# A minibinder on the surface of an immunity protein

The surface covered by this binder was mostly helical, with a short stretch of loop, and it mixed aromatic rings with charged side chains. It belonged to an Immunity protein 30 domain-containing protein from Bacteroidota.

Target sequence, possibly a single domain: MDIETLVQRLNAINPNDESLYEVDAIIALLNNLDVHEAKKAIEPLLKIFERLDEGHYDGVLWSIIHGIEGLKEYEDDLIVSVNRCPNEYNLLMINRILNSGQRTFKSTDYLSLLQDLHRDNKLSPYLKGEIGDYIDRHS

Starting minibinder, 66 residues long: SVERLDRKLSYILKGMKYALQDGISPRNNKKQFDQLKAGAKTPAEKAAVAKYEAPVEAYAKLGEQQ

The two are predicted to dock like this:
């Protein structure tokens, strides 16, 4: 199965219904592709988080986190995703990068990014609470 | 189905483990567990939930200690 078909399947996932569980099979199929082709799935995988209802939690979302991290070279796409649509899971991925000891990527300082988001009046109190916890952890 | 329920329960336990490893609260996964437990009606469903209850409670307790 080619990367274009797998990307179409990822884009069709509604993470708020049972189609989310298809993601394990799709990630397994990505592992059979050349890694440079498989990296094309990073943005579609991040966009699954962007469609997730706030406060919706499913352990399979960790398969997405680990799938993106295993592909490597995801930081540009992650930062774009966070700026476009900050959410619990792309922010968790920022926290995971900070936990590893990486403070910056190119022109982005991760702690500064979180601080800017924490001051954004458009974000929900729930999400700002999560961001605040991450800031406290790494300050 | 019982198989689908078991799959969801195993993901909850994994999610709690990964949250703890990151130093964040597993409480959202615990809420999911409690919802699935409350919805378990048949003996097979209750047995599936029971299989995970001790490790889920152990992880939840560790999360409270952070």
């Amino acid at each position: 199965m080619d990367i274009e078909t797998l990307v179409q399947r990822l884009n069709a996932i509604n993470p708020n219904d049972e189609s989310l569980y298809e993601v394990d099979a799709i990630i397994a199929l990505l592992n059979n592709l050349d890694v440079h082709e498989a990296k094309k799935a990073i943005e579609p995988l991040l966009k699954i988080f962007e469609r997730l209802d706030e406060g919706h939690y499913d352990g399979v979302l960790w398969s997405i986190i680990h799938g993106i991290e295993g592909l490597k070279e995801y930081e540009d796409d992650l930062i774009v995703s966070v700026n476009r649509c900050p959410n619990e899971y792309n922010l968790l991925m920022i926290n995971r990068i900070l936990n590893s000891g990486q403070r910056t990527f190119k022109s982005t300082d991760y702690l500064s990014l979180l601080q800017d988001l924490h001051r954004d009046n458009k974000l929900s109190p729930y999400l700002k609470g999560e961001i605040g916890d991450y800031i406290d952890r790494h300050s | 189905s019982v198989e689908r329920l078991d799959r969801k329960l195993s993901y909850i336990l994994k999610g709690m483990k990964y949250a703890l490893q990151d130093g964040i609260s597993p409480r959202n996964n615990k809420k999911q567990f409690d919802q699935l437990k409350a919805g378990a009606k048949t003996p097979a469903e209750k047995a599936a939930v029971a299989k995970y209850e001790a490790p889920v409670e152990a992880y939840a307790k560790l999360g409270e200690q952070q």

Binder helix 1 ran from the target's E18 and Y21, past W62 and H66, to R96. A loop then led into helix 2, which lay against target Y57. All structures and binding effects here were computed and would need testing by experiment. Each mutant was made from the best design so far, and its edits were carried forward only where stated.

## The end of helix 1 and the turn into helix 2

The first mutant carried I24E, replacing a loop isoleucine that rested against target L92. Adding this edit was predicted to make binding weaker. The glutamate kept the L92 contact, hydrogen-bonded to target N95 and formed a salt bridge with target R137, but binder D22 and G23 lost their backbone hydrogen bonds to R137. The new polar contacts may not have repaid the cost of stripping water from a carboxylate.

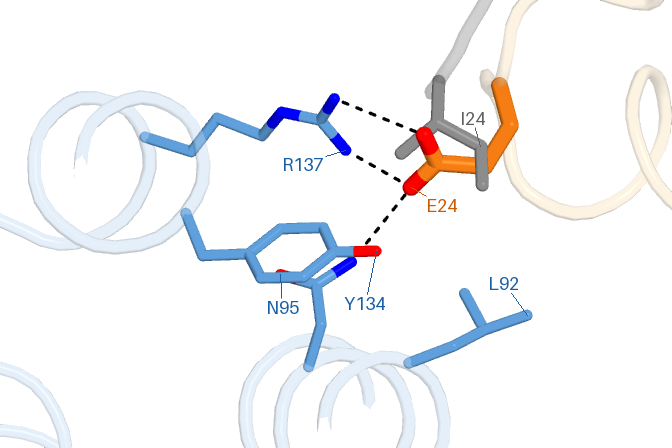
I24E is shown with the old side chain in gray, the new one in orange and target L92, N95, Y134 and R137 in blue. Here and below, any dashes link polar atoms that lie close in one sampled model; only those that persist from model to model count as bonds in the text.

D22P replaced a helix 1 aspartate that lay against target R96, formed a salt bridge with it and made a backbone hydrogen bond to target R137. Predicted affinity went down sharply, and the binder could not be placed reliably. Proline has no charge to offer arginine and lacks the backbone NH that helices use, so either loss could have mattered.

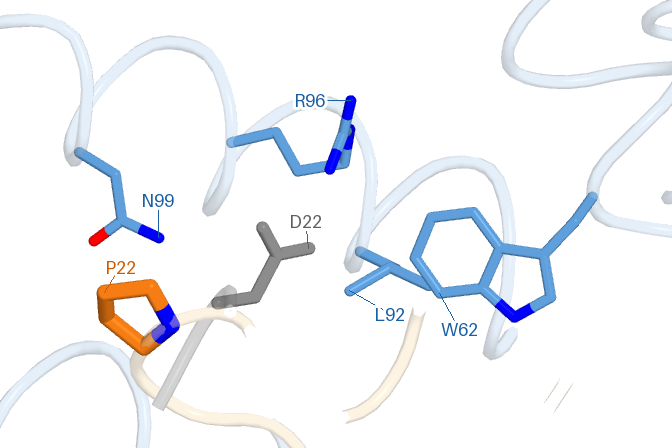
D22P is shown with target W62, L92, R96 and N99.

Y18H and N28D came together. Binder Y18, in helix 1, lay against target W62 and H66, while N28, in helix 2, touched target Y57 and hydrogen-bonded to Y126. My read of the prediction was a probable large loss in affinity. No dependable bound structure emerged. The smaller ring, the new negative charge or both might have been responsible.

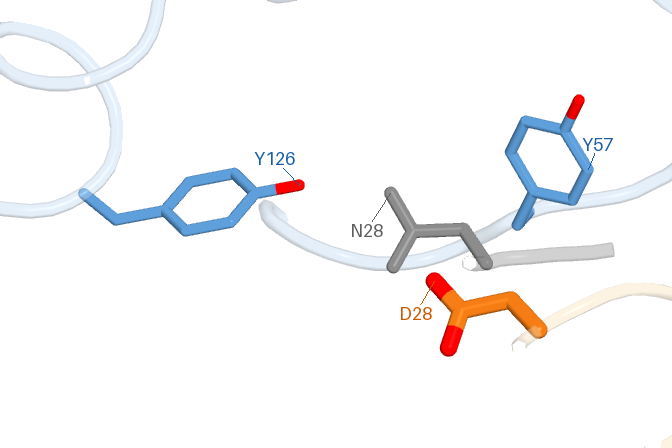
N28D is shown beside target Y57 and Y126.

A19Y enlarged a helix 1 alanine that only grazed target W62. Were the binder to take on this edit, the modelled result would be a large improvement in binding. The tyrosine settled against target W62 and L92 and hydrogen-bonded to Y89, suggesting that its ring covered nonpolar surface beyond alanine's reach. This mutant became the best design so far.

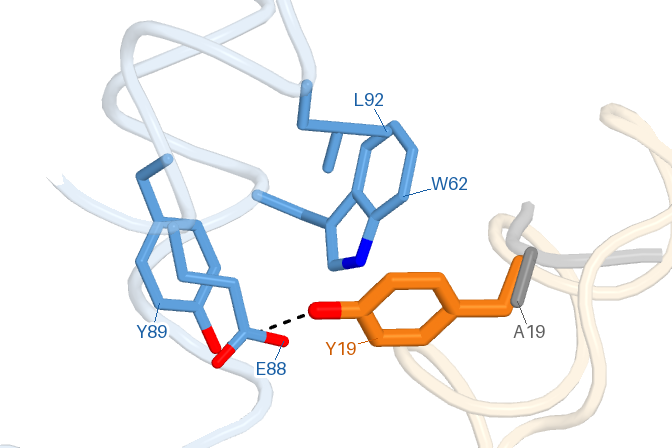
A19Y is shown among target W62, E88, Y89 and L92.

Y18T changed the neighbouring tyrosine, which still leaned on target W62 and H66. Adding it was expected to make binding much weaker. The binder's position became uncertain. Threonine was probably too short to stand in for an aromatic ring, and its branching near the backbone also suits helices poorly.

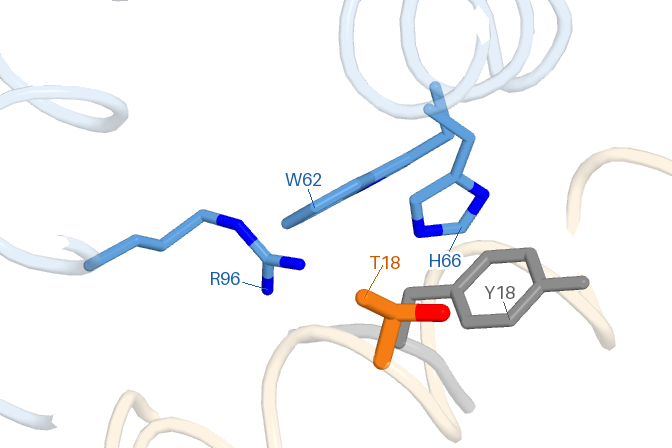
Y18T is shown with target W62, H66 and R96.

## Along the faces of helices 1 and 2

R7N was paired with S25A. In the best design so far, R7 of helix 1 lay against target Y21 and formed a salt bridge with target E18, while S25 in the loop had no lasting contact. Predicted affinity went up, and both edits were kept. N7 merely brushed Y21 and A25 gained no partner, so the contacts explained neither the gain nor which edit supplied it.

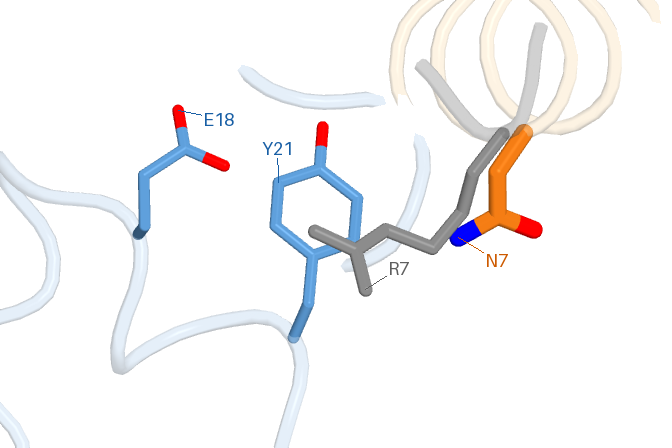
R7N is shown beside target E18 and Y21.

N28V removed the helix 2 amide that sat against target Y57 and by now hydrogen-bonded to target E88 and Y126. I read the computed result as a probable steep drop in affinity. No convincing complex was obtained. Valine is close to asparagine in size but has no polar group, which suggested that hydrogen bonding mattered here.

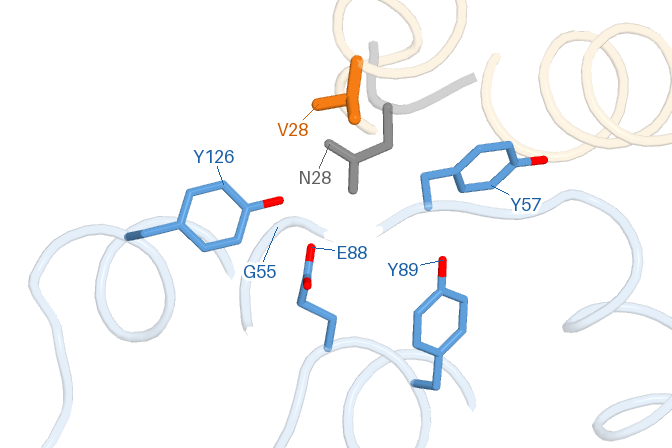
N28V is shown with target Y57, E88, Y89 and Y126.

G15M put a long side chain on a helix 1 glycine that lightly touched target W62. With this edit, the predicted result would be a severe loss of binding. The model found no reliable placement. A glycine with little contact can still matter by letting a helix approach closely, and methionine probably did not fit.

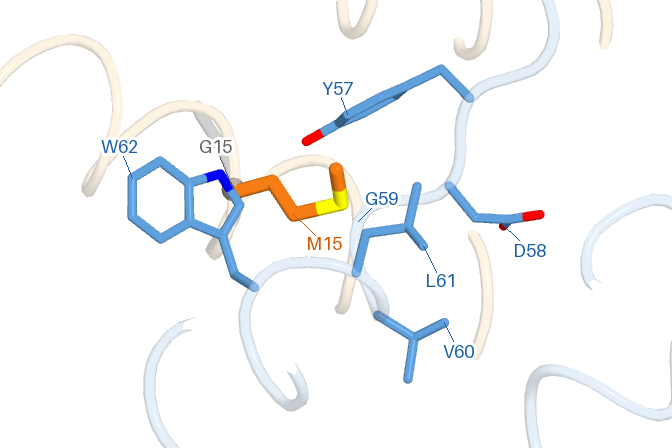
G15M is laid onto the earlier design's pose, beside target residues Y57 through W62.

Y18R and I24E introduced charges together. Binder Y18 had rested on target W62 and H66, while I24 now only skimmed target L92, N95, Y134 and R137. Adding the pair was predicted to weaken binding greatly, and the bound arrangement was unresolved. Losing the ring was a plausible cause, given Y18T, but I24E had also been unfavorable alone.

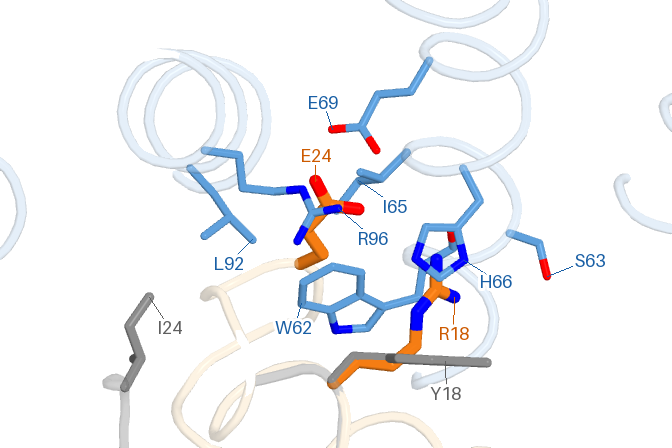
I24E and Y18R are laid onto the earlier design's pose, near target W62, H66, E69, L92 and R96.

## Helix 2, helix 3 and the loop

The next mutant combined Q32M and A58K. Binder Q32, in helix 2, hydrogen-bonded to the backbone of target Y57 and to target D58, against which it also lay. Binder A58, in helix 3, had no regular target partner. Predicted affinity fell steeply, with no trustworthy structure of the complex. Methionine could not reproduce the amide's hydrogen bonds, although the lysine might also have disturbed the binder's own fold.

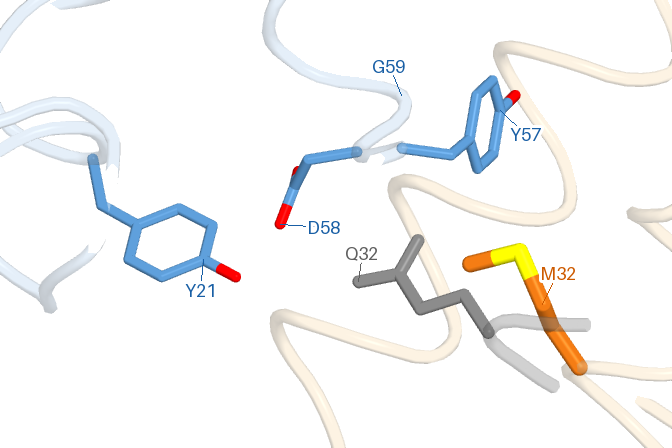
Q32M is shown with target Y21, Y57, D58 and G59.

K61E reversed the charge of a helix 3 residue that made no sustained contact with the target. My read of the prediction was probably no real difference. The glutamate found no partner either, consistent with a position outside the interface, and the edit was not kept.

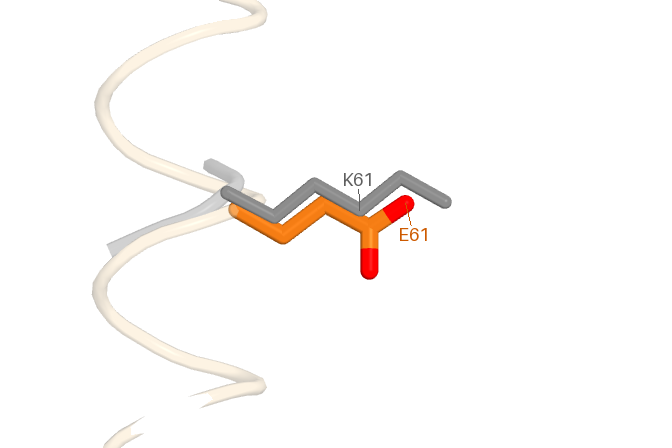
K61E is shown with no target residue close enough to draw.

I24E was then tried alone on the best design so far, where the isoleucine lightly touched target L92, N95, Y134 and R137. Were the binder to adopt it, the computed result would be a loss of binding. The glutamate again formed a hydrogen bond to N95 and a salt bridge with R137. As before, these may have been worth less than the interactions with water that they replaced.

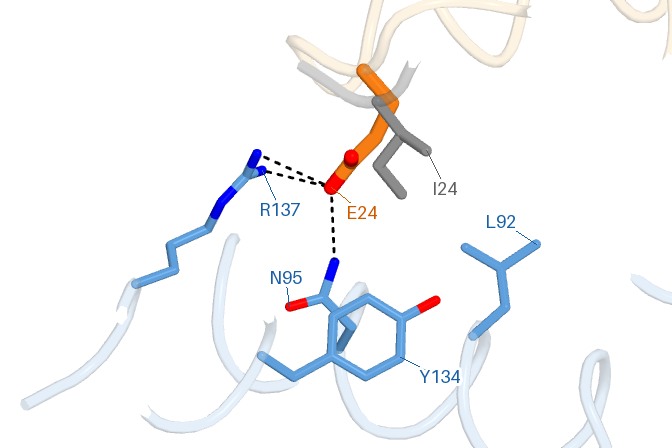
I24E is shown among target L92, N95, Y134 and R137.

## The middle of helix 1 and the target's Y57–G59 stretch

G15M and Q32M together replaced the glycine next to target W62 and the glutamine bonded to target Y57 and D58. Adding them was expected to make binding far weaker. The binder could not be positioned with confidence. G15M alone had done comparable harm, so this mutant revealed little about Q32M.

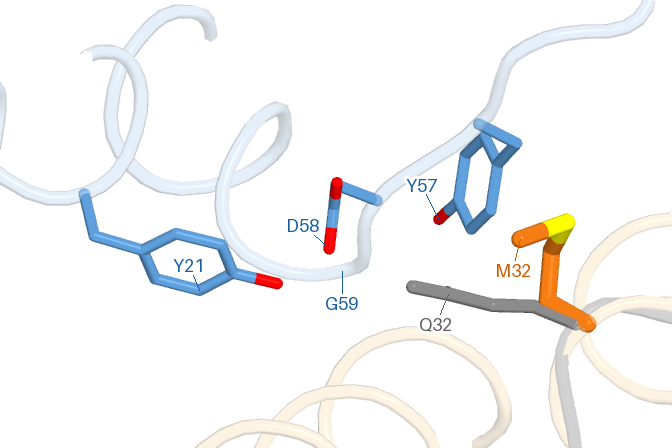
Q32M is laid onto the earlier design's pose, near target Y21, Y57, D58 and G59.

K14L swapped a helix 1 lysine with no persistent target contact for a nonpolar residue. Predicted affinity went down. The leucine did not engage the target either, but binder Q32 stopped packing against target D58. This hinted at an indirect shift in the binder, whose cause the contacts did not reveal.

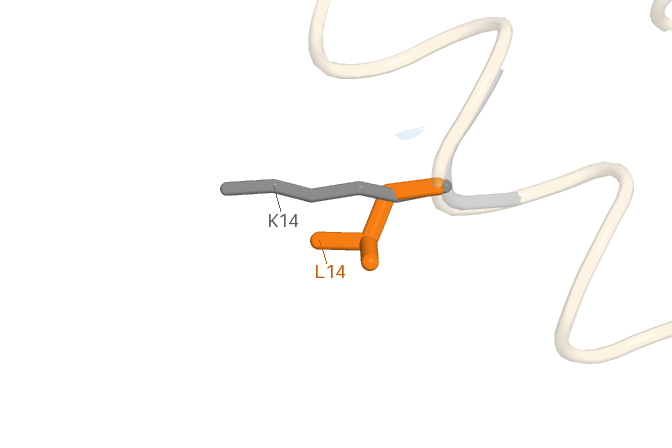
K14L is shown without target residues, none being near enough to draw.

N29L changed a helix 2 asparagine that only just reached target G59. I read the modelled outcome as a probable gain in affinity. The leucine nestled against target D58 and G59, and binder Q32 gained a hydrogen bond to the G59 backbone. Glycine leaves the main chain exposed, and leucine probably covered that surface more snugly. This mutant became the best design so far.

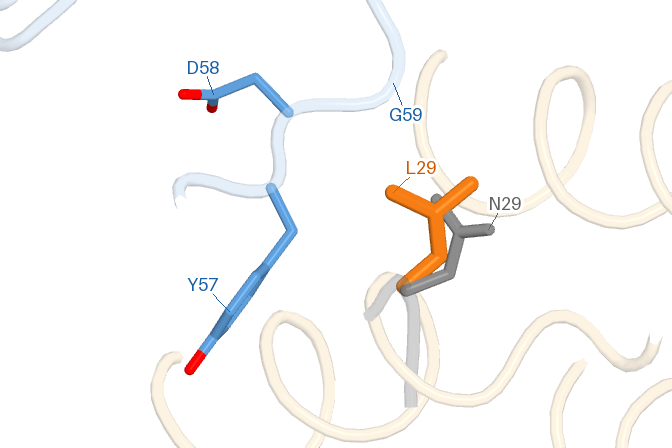
N29L is shown beside target Y57, D58 and G59.

G15M was tried in this new background, where the glycine still grazed target W62. With the edit in place, the expected result would be a large loss of binding. Again no reliable complex emerged, supporting the inference that there was too little room for methionine.

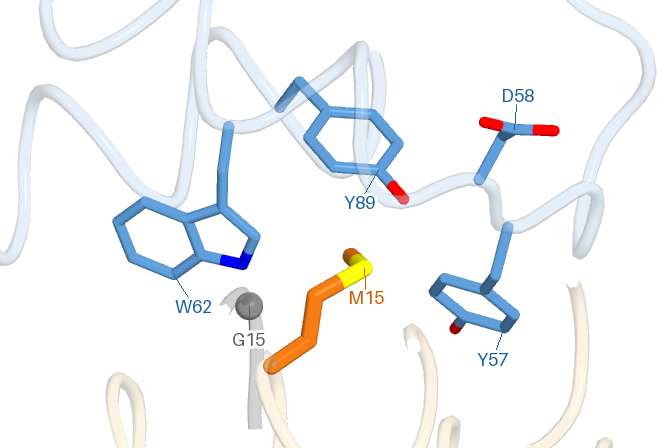
G15M is shown with target Y57, D58, W62 and Y89.

Q32M was paired with E45A. Binder Q32 now lay against target D58 and hydrogen-bonded to it and to the G59 backbone, while E45 in helix 3 had no stable contact. Adding these edits was predicted to make binding weaker. M32 still touched D58 but lost the hydrogen bonds, a likely contributor, though an effect of E45A could not be excluded.

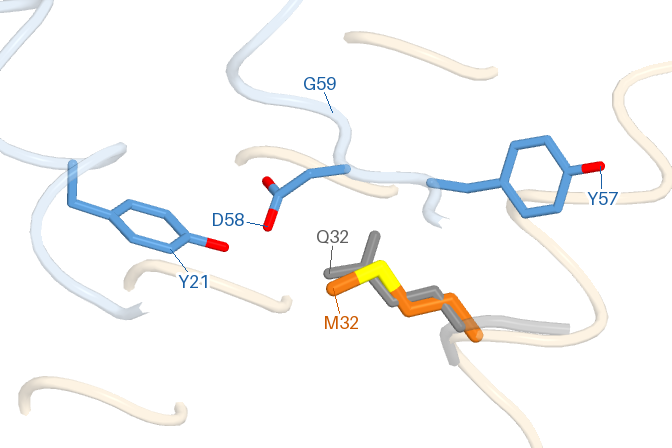
Q32M is shown near target Y21, Y57, D58 and G59.

## The whole interface

The best design overall carried R7N, A19Y, S25A and N29L. It was predicted to bind far better than the start, and its interface was modelled with confidence.

Final sequence: SVERLDNKLSYILKGMKYYLQDGIAPRNLKKQFDQLKAGAKTPAEKAAVAKYEAPVEAYAKLGEQQ

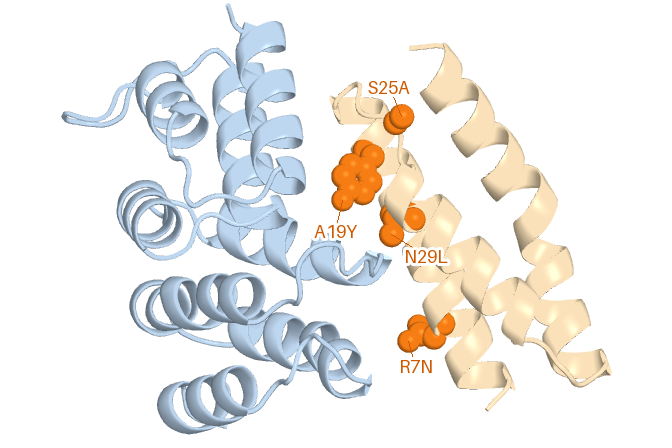
The final complex is shown with the target in pale blue, the binder in pale orange and the side chains changed by R7N, A19Y, S25A and N29L as orange spheres.

The predictions favored aromatic binder residues around target W62, with Y18 also reaching target H66 and Y19 reaching L92, and a glycine nearby at binder position 15. On helix 2 they favored leucine at 29 against target D58 and G59, flanked by hydrogen-bonding amides at 28 and, less certainly, 32.

Charge pairing joined binder D22 to target R96, and binder R4 and K8 to target E18. Binder Y11 covered target Y21, G59 and V60 and hydrogen-bonded to D24, while the backbone of binder G23 held target R137. Positions 4, 8, 11 and 23 were never edited, so their roles rested on modelled contacts alone.

The predictions argued against bulk at binder position 15, replacing the tyrosine at 18, proline at 22, leucine at 14 and valine at 28. At 24 they preferred isoleucine to glutamate, even though the glutamate made a salt bridge.